How does a small protein hold on to the side of a helical bundle, where greasy side chains sit right beside charged and polar ones? A flat oily patch grips only oily partners, and every charge nearby has to be matched or avoided. That is the problem here. The target is a signal transduction histidine kinase from Thiohalobacter, or perhaps one domain of it, and the binder is a nanobody, which reaches out with three loops, CDR1, CDR2 and CDR3. Both the structures and the binding outcomes I describe are computed predictions; none of them is a measurement.

Residues are numbered straight along each chain, not by an antibody scheme.

The target: MNRPSTNTAVTAEHPHRDVLEAALMYLMTRYTQKPCPGLARGIMHHLQMLLAHPDLADSPVDRSAYESLLNDWGLIAFEHNCPVHAAGAAGQSMH

The starting nanobody: QVQLQESGGGLVQPGGSLRLSCAASGTDFSRSFLGWYRQAPGKERELVASILSDGRAVYAESVEGRFTISRDNVKNTLYLQMNSLKPEDTAMYYCRDFRTNSWGQGTQVTVSS

This is the structural model for those sequences.
Amino acid sequence: MNRPSTNTAVTAEHPHRDVLEAALMYLMTRYTQKPCPGLARGIMHHLQMLLAHPDLADSPVDRSAYESLLNDWGLIAFEHNCPVHAAGAAGQSMH
Amino acid sequence: QVQLQESGGGLVQPGGSLRLSCAASGTDFSRSFLGWYRQAPGKERELVASILSDGRAVYAESVEGRFTISRDNVKNTLYLQMNSLKPEDTAMYYCRDFRTNSWGQGTQVTVSS
């Protein structure tokens, strides 16, 4: 039985690691097609969930890789959040 | 430069509560992705809770329902409300700002009778 270290029952309460990793790769691919702040924040959220995932408790190399990615995507998302989106300026943020 | 200062740790009985604070200077938290980590003796450091600049929070499964991360961008401060504390929550707790890759020096939480 291959189970997460903190969840001994099969449940659908939170996504499996494989689902999170697949979604992450999909969102990153979408970002290369059309960079936008919403995609960057979605990528960060999935990395956030992966870093909190019990399956990574025994995987320090994977945790380190995901932490590095989160740092990089945090910087990318910060650049999008520089004053463009903060005030909802008339019409310019609709593209 | 960026400085992060944790406070609010201490000794508490099982079932008790503590509120940790992390005050920042030299940076603007309102644009930051922030987190609380902990490290128990002999264990690797682990992410406990994190919060995006828009307020969306994620928790480690071991603390979900008991801990609440929050932020006050006016005071430039990150919080961790810890309820229903257990001996396994005993650790040094660290604040991290992912945007600047900055860490605090930590505050000790000890849960013991």

On the target, keep an eye on R41, M44, H45 and Q48 along one helical stretch, and on E67, L70, N71 and G74 along another. The starting nanobody has no modelled pose we can trust, so at first we know what changes but not what it touches. Each step is judged against the best design so far.

The first step makes two swaps, S50D in CDR2 and F98T in CDR3. One adds a negative charge, the other trades a large aromatic ring for a small polar group, and neither old residue has a reliable contact. The pair comes out behind in the prediction, so the start stands. There is still no dependable pose, and losing the oily ring may be part of the cost, but the swaps can't be separated.

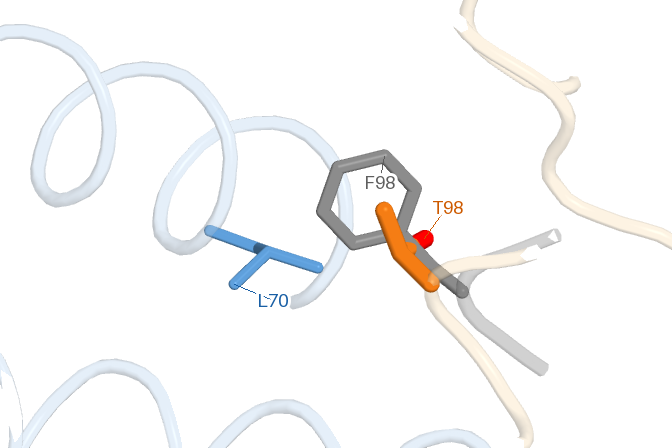
F98T in close-up near target residue L70, with the old side chain gray, the new one orange and the target blue. These views use one predicted model apiece and draw its polar contacts as dashes; the discussion ignores those that don't recur across predictions.

Next is R99H, also in CDR3. Arginine is long and positively charged; histidine is shorter and mostly neutral. What R99 touches is unknown. The prediction hardly moves, and the start is kept. With no trusted pose before or after, the contacts can't tell us why.

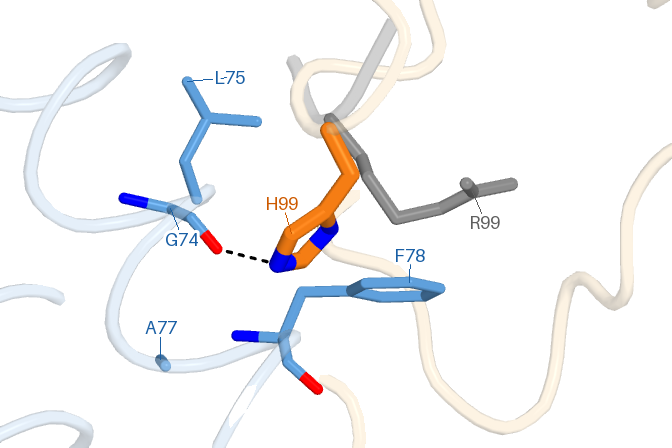
R99H in close-up, with target residues G74, L75, A77 and F78.

Now two swaps together: R31I in CDR1 and S50G in CDR2. A charged side chain becomes an oily one, and a small hydroxyl group disappears altogether. Neither old residue has a contact we can rely on. The double variant is expected to be a weaker binder than the best design so far, and it is set aside. Lost polar groups could matter, though the model gives no interface to confirm it, and no way to divide the blame.

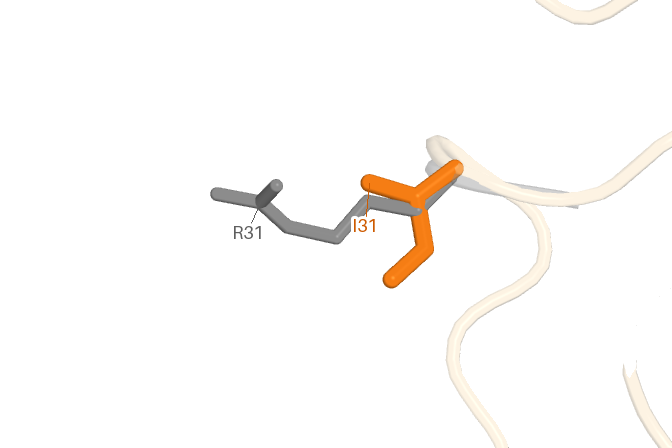
R31I in close-up, with no target residue near enough to draw.

I51N puts a polar amide in CDR2 where an oily, branched side chain was. Again, the old residue's surroundings are uncertain. You might expect a strong response, but the two designs come out level, and the start carries on. No reliable contact appears, so this result stays unexplained.

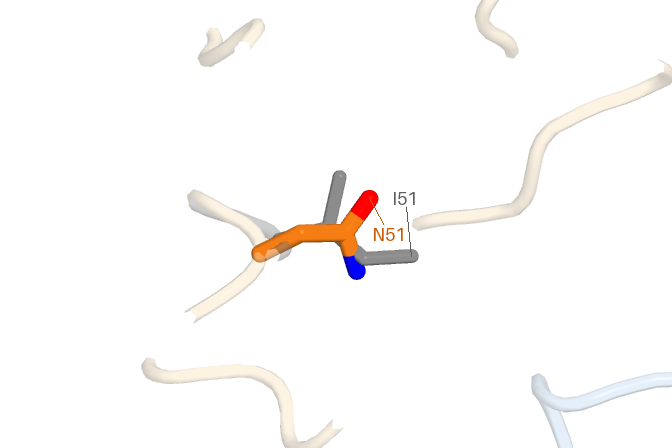
I51N in close-up, with no target residue near enough to draw.

Back to CDR3 for F98M. Methionine is still oily, but it is flexible and has no ring. F98 has no trusted contact yet. This one comes out behind in the prediction, and phenylalanine stays. The new residue's contacts are equally unclear; a tentative reading is that oiliness alone doesn't replace the aromatic ring.

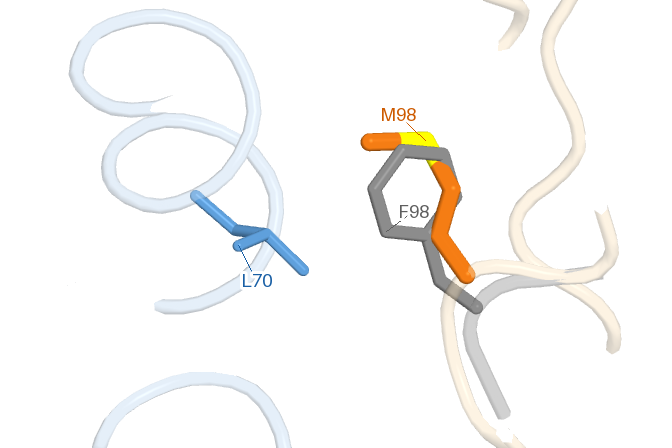
F98M in close-up near target residue L70.

The next swap is R56L, in CDR2: a long positive side chain gives way to a compact oily one. R56 has no dependable contact to lose. The variant is expected to be a much stronger binder, and it becomes the best design so far. Now there is a usable pose. L56 rests against the target's R41 and H45, and its backbone hydrogen-bonds to Q48. A likely part of the reason is charge: an arginine here would bring a second positive group up to R41.

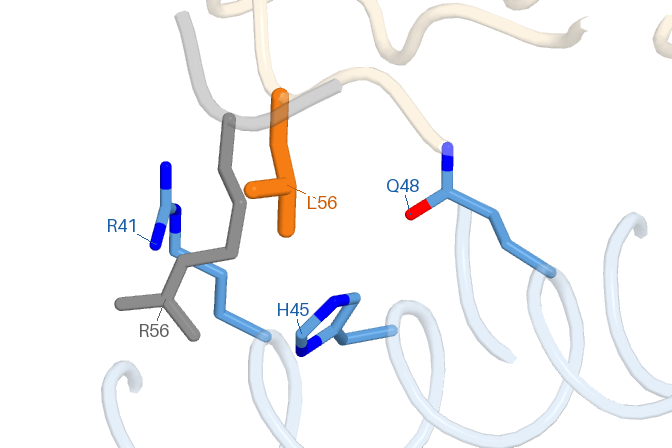
R56L in close-up, with target residues R41, H45 and Q48.

With L56 in place, two swaps go in side by side near the end of CDR2, V58S and Y59R. V58 lies against Q48 and M49 of the target, while Y59 only grazes A52. Together they come out ahead in the prediction, by a clear margin, and both are carried forward. S58 keeps Q48 but gives up M49; R59 brushes H14 as well as A52. More polar side chains may suit this edge, yet the contacts are thin and neither swap can claim the gain.

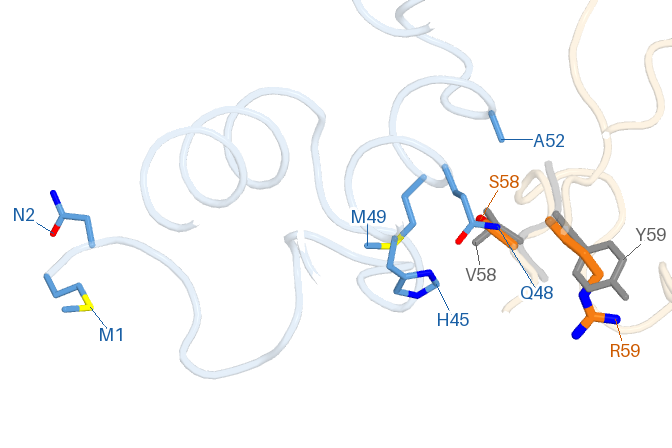
V58S and Y59R in close-up, with target residues M1, N2, H45, Q48, M49 and A52.

F98Y is about as small a change as a swap can be: the ring stays and gains a hydroxyl group. In the current pose F98 lies against the target's L70. The predicted binding falls a long way, and F98 remains. Y98 still meets L70, so the contact list doesn't show the damage. One inference is that a polar hydroxyl is unwelcome close to that leucine.

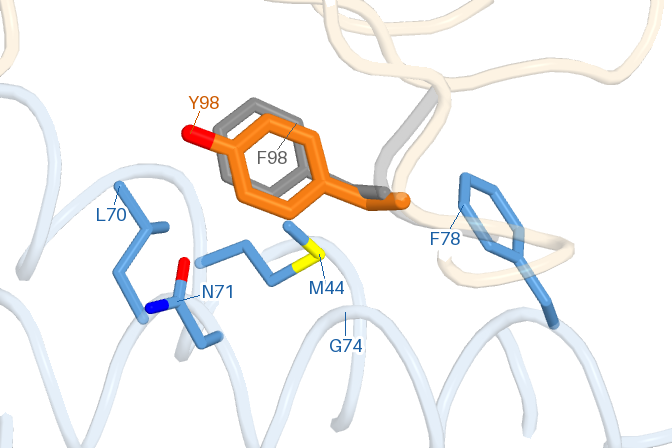
F98Y in close-up, with target residues M44, L70, N71, G74 and F78.

L56M asks how particular position 56 is. Leucine there covers R41 and H45, with its backbone bonded to Q48. Methionine is oily too, but slimmer and more flexible. It is expected to be a weaker binder, so L56 stays. M56 holds H45 and the backbone bond but loses R41, and that smaller contact may account for the drop.

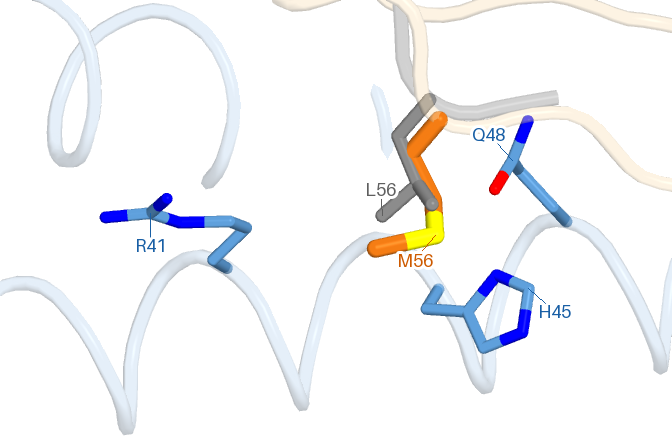
L56M in close-up, with target residues R41, H45 and Q48.

Two CDR2 swaps come next, S50I and D54N. S50 hydrogen-bonds to the target's Q48 through both its backbone and its side chain, and D54 forms a salt bridge with R41. The double variant lands far behind the best design so far and is dropped. The trusted pose vanishes with it. Isoleucine's side chain can't hydrogen-bond and asparagine has no charge to offer R41, so either loss could hurt; the step doesn't say which does.

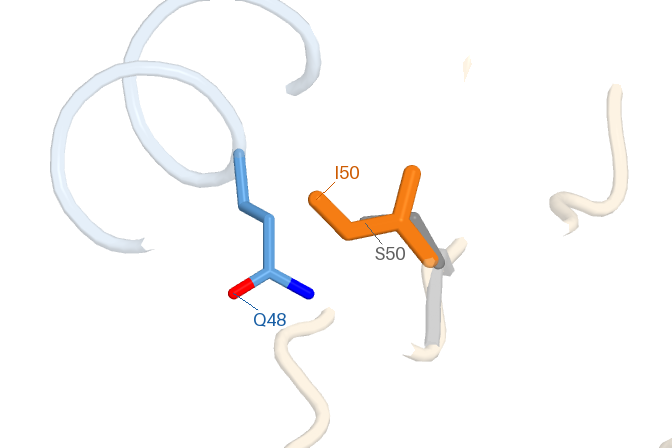
S50I in close-up, with target residue Q48.

In CDR1, F33Q replaces an aromatic ring with a polar amide. F33 sits among M44, L70, N71 and G74 of the target. This variant is expected to be a far weaker binder, and F33 is retained. Q33 reaches only M44. The probable reason is polarity: an amide is a poor partner for the oily side chains of M44 and L70.

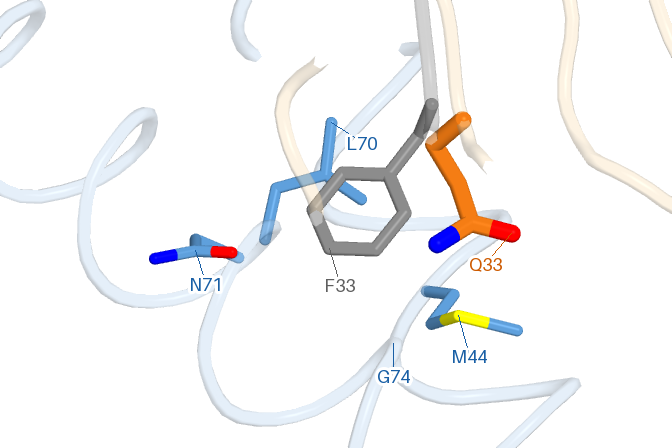
F33Q in close-up, with target residues M44, L70, N71 and G74.

R96H takes a full positive charge out of CDR3. R96 makes a salt bridge with the target's E67, an obvious thing to want to keep. And the outcome? Essentially unchanged, so the best design so far stays as it is. H96 has no lasting contact with the target. It seems this salt bridge adds little to the predicted binding, perhaps because a charge pair at a surface also has to give up water.

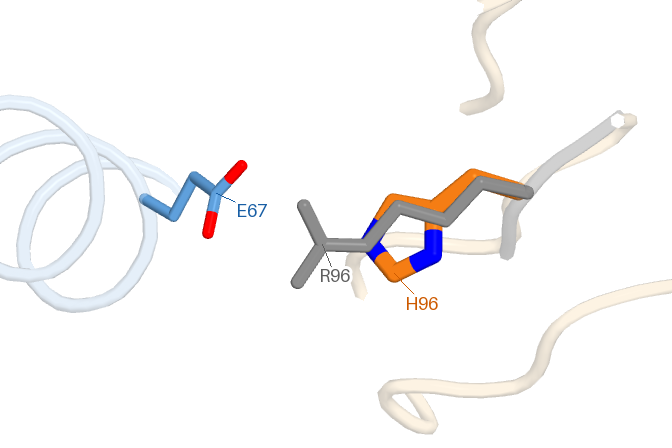
R96H in close-up, with target residue E67.

We return to position 51 with I51F, a larger, aromatic side chain in CDR2. I51 itself just skims Q48. The prediction drops steeply, and isoleucine stays. F51 leaves no pose we can trust. Size is the likeliest culprit: a bulky ring may not fit where the smaller side chain does.

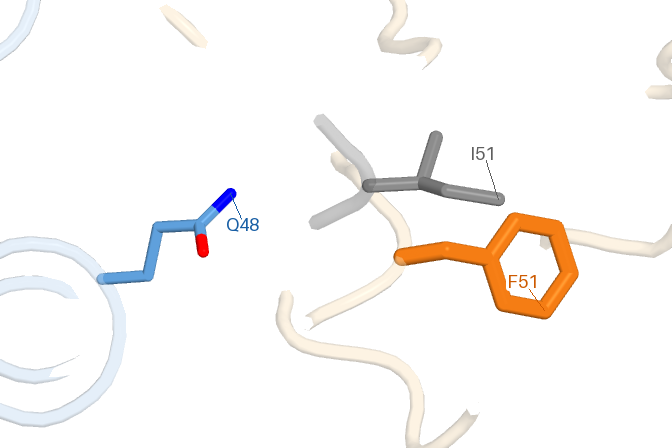
I51F in close-up, with target residue Q48.

F33L revisits CDR1. F33 still lies against M44, L70, N71 and G74, and the swap offers a smaller oily side chain without the ring. It comes out ahead in the prediction, clearly though not hugely, and L33 joins the best design so far. L33 keeps M44 and L70 and lets go of N71 and G74. So the gain doesn't come from more contact; perhaps a smaller oily group simply fits better.

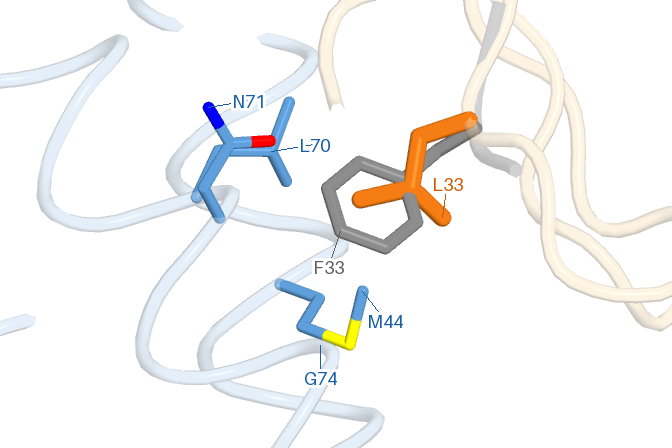
F33L in close-up, with target residues M44, L70, N71 and G74.

The following step pairs L33I in CDR1 with F98D in CDR3. L33 covers M44 and L70; F98 lies on L70 too, and its backbone hydrogen-bonds to N71. The pair falls far behind, and neither swap is kept. No reliable contacts remain at either position. A negative charge beside the oily L70 is a plausible cause, but L33I can't be cleared or blamed from this step.

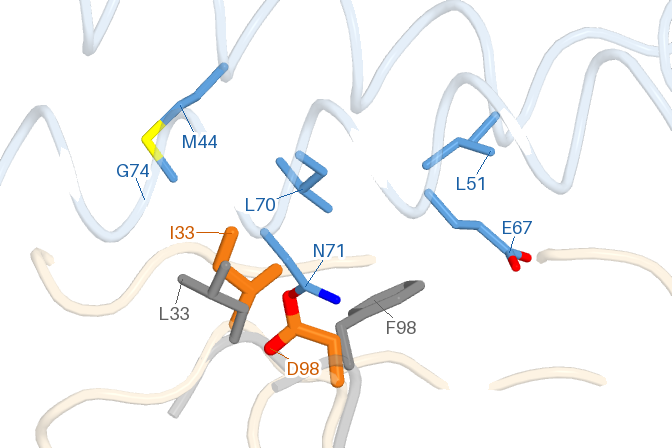
L33I and F98D in close-up, with target residues M44, L51, E67, L70, N71 and G74.

S53I puts an oily, branched side chain in CDR2, in place of a small serine with no steady contact to the target. It is expected to be a much weaker binder, and S53 stays. I53 finds no partner either, while F98, over in CDR3, loses its backbone hydrogen bond to N71. The bulkier side chain may be disturbing the way the loops settle.

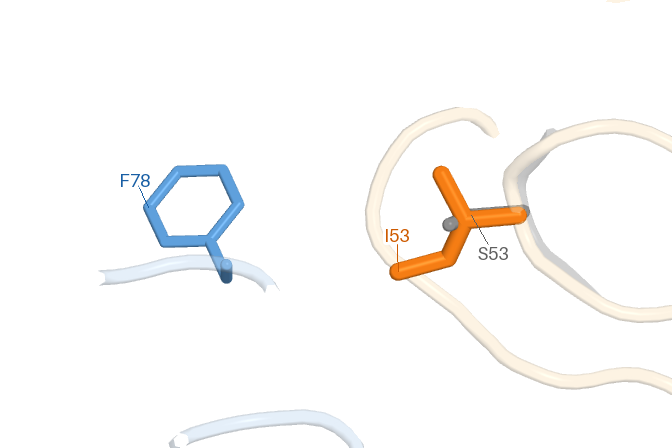
S53I in close-up, with target residue F78.

Last comes L56I, the same atoms arranged differently. L56 meets R41 and H45, and its backbone bonds to Q48. The variant comes out far behind in the prediction, and leucine is kept. Yet I56 shows the very same contacts, so they don't explain the fall. Isoleucine's branch sits closer to the backbone, and that difference in shape may be what counts.

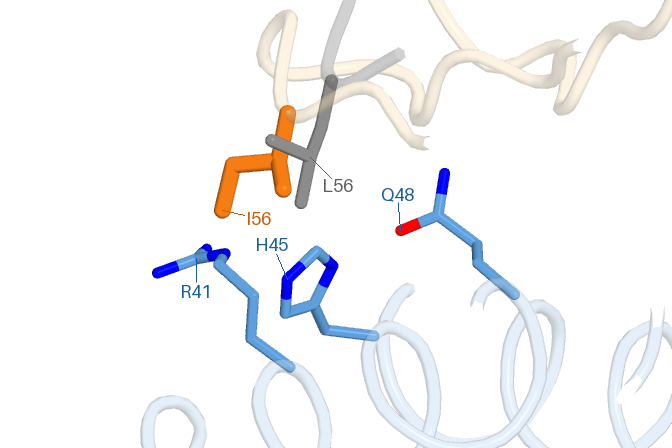
L56I in close-up, with target residues R41, H45 and Q48.

So the overall best is the design that carries R56L, V58S, Y59R and F33L. It is predicted to bind far better than the start, through an interface modelled with moderate confidence.

The final nanobody: QVQLQESGGGLVQPGGSLRLSCAASGTDFSRSLLGWYRQAPGKERELVASILSDGLASRAESVEGRFTISRDNVKNTLYLQMNSLKPEDTAMYYCRDFRTNSWGQGTQVTVSS

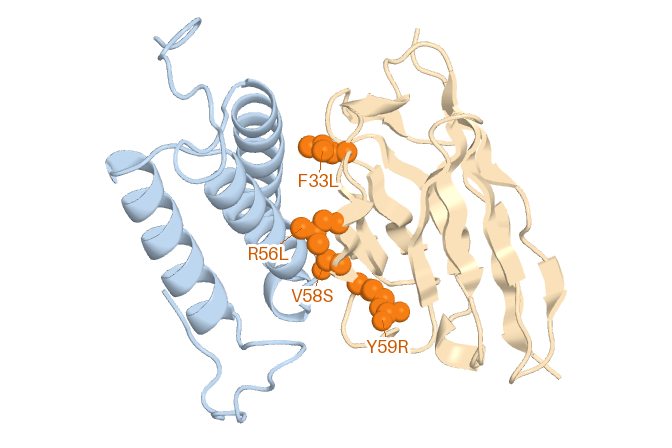
The whole final complex, with the target in pale blue, the binder in pale orange and the side chains that differ from the start as orange spheres.

What does this target want from a binder? The predictions favor an oily core. At position 33 that means leucine, with phenylalanine second and glutamine far behind, facing M44 and L70. Position 98 wants a plain phenylalanine against L70: methionine and tyrosine both lose ground on their own, and threonine and aspartate do so in company. Position 56 wants leucine specifically, next to R41 and H45, since arginine, methionine and isoleucine all trail it.

Around that core, polar groups pair with the helix. S50 bonds to Q48 and D54 to R41, and both look worth keeping, though they were only ever changed alongside other residues. Serine at 58 and arginine at 59 are favored as a pair. Y37, E44, L47, L52 and E61 in the binder also touch the target in the model, but no swap tests them.

What to avoid is bulk in CDR2 at positions 51 and 53, a positive charge at 56, and polar or charged additions at 98. And don't count on every salt bridge: the one from R96 to E67 can go at almost no predicted cost.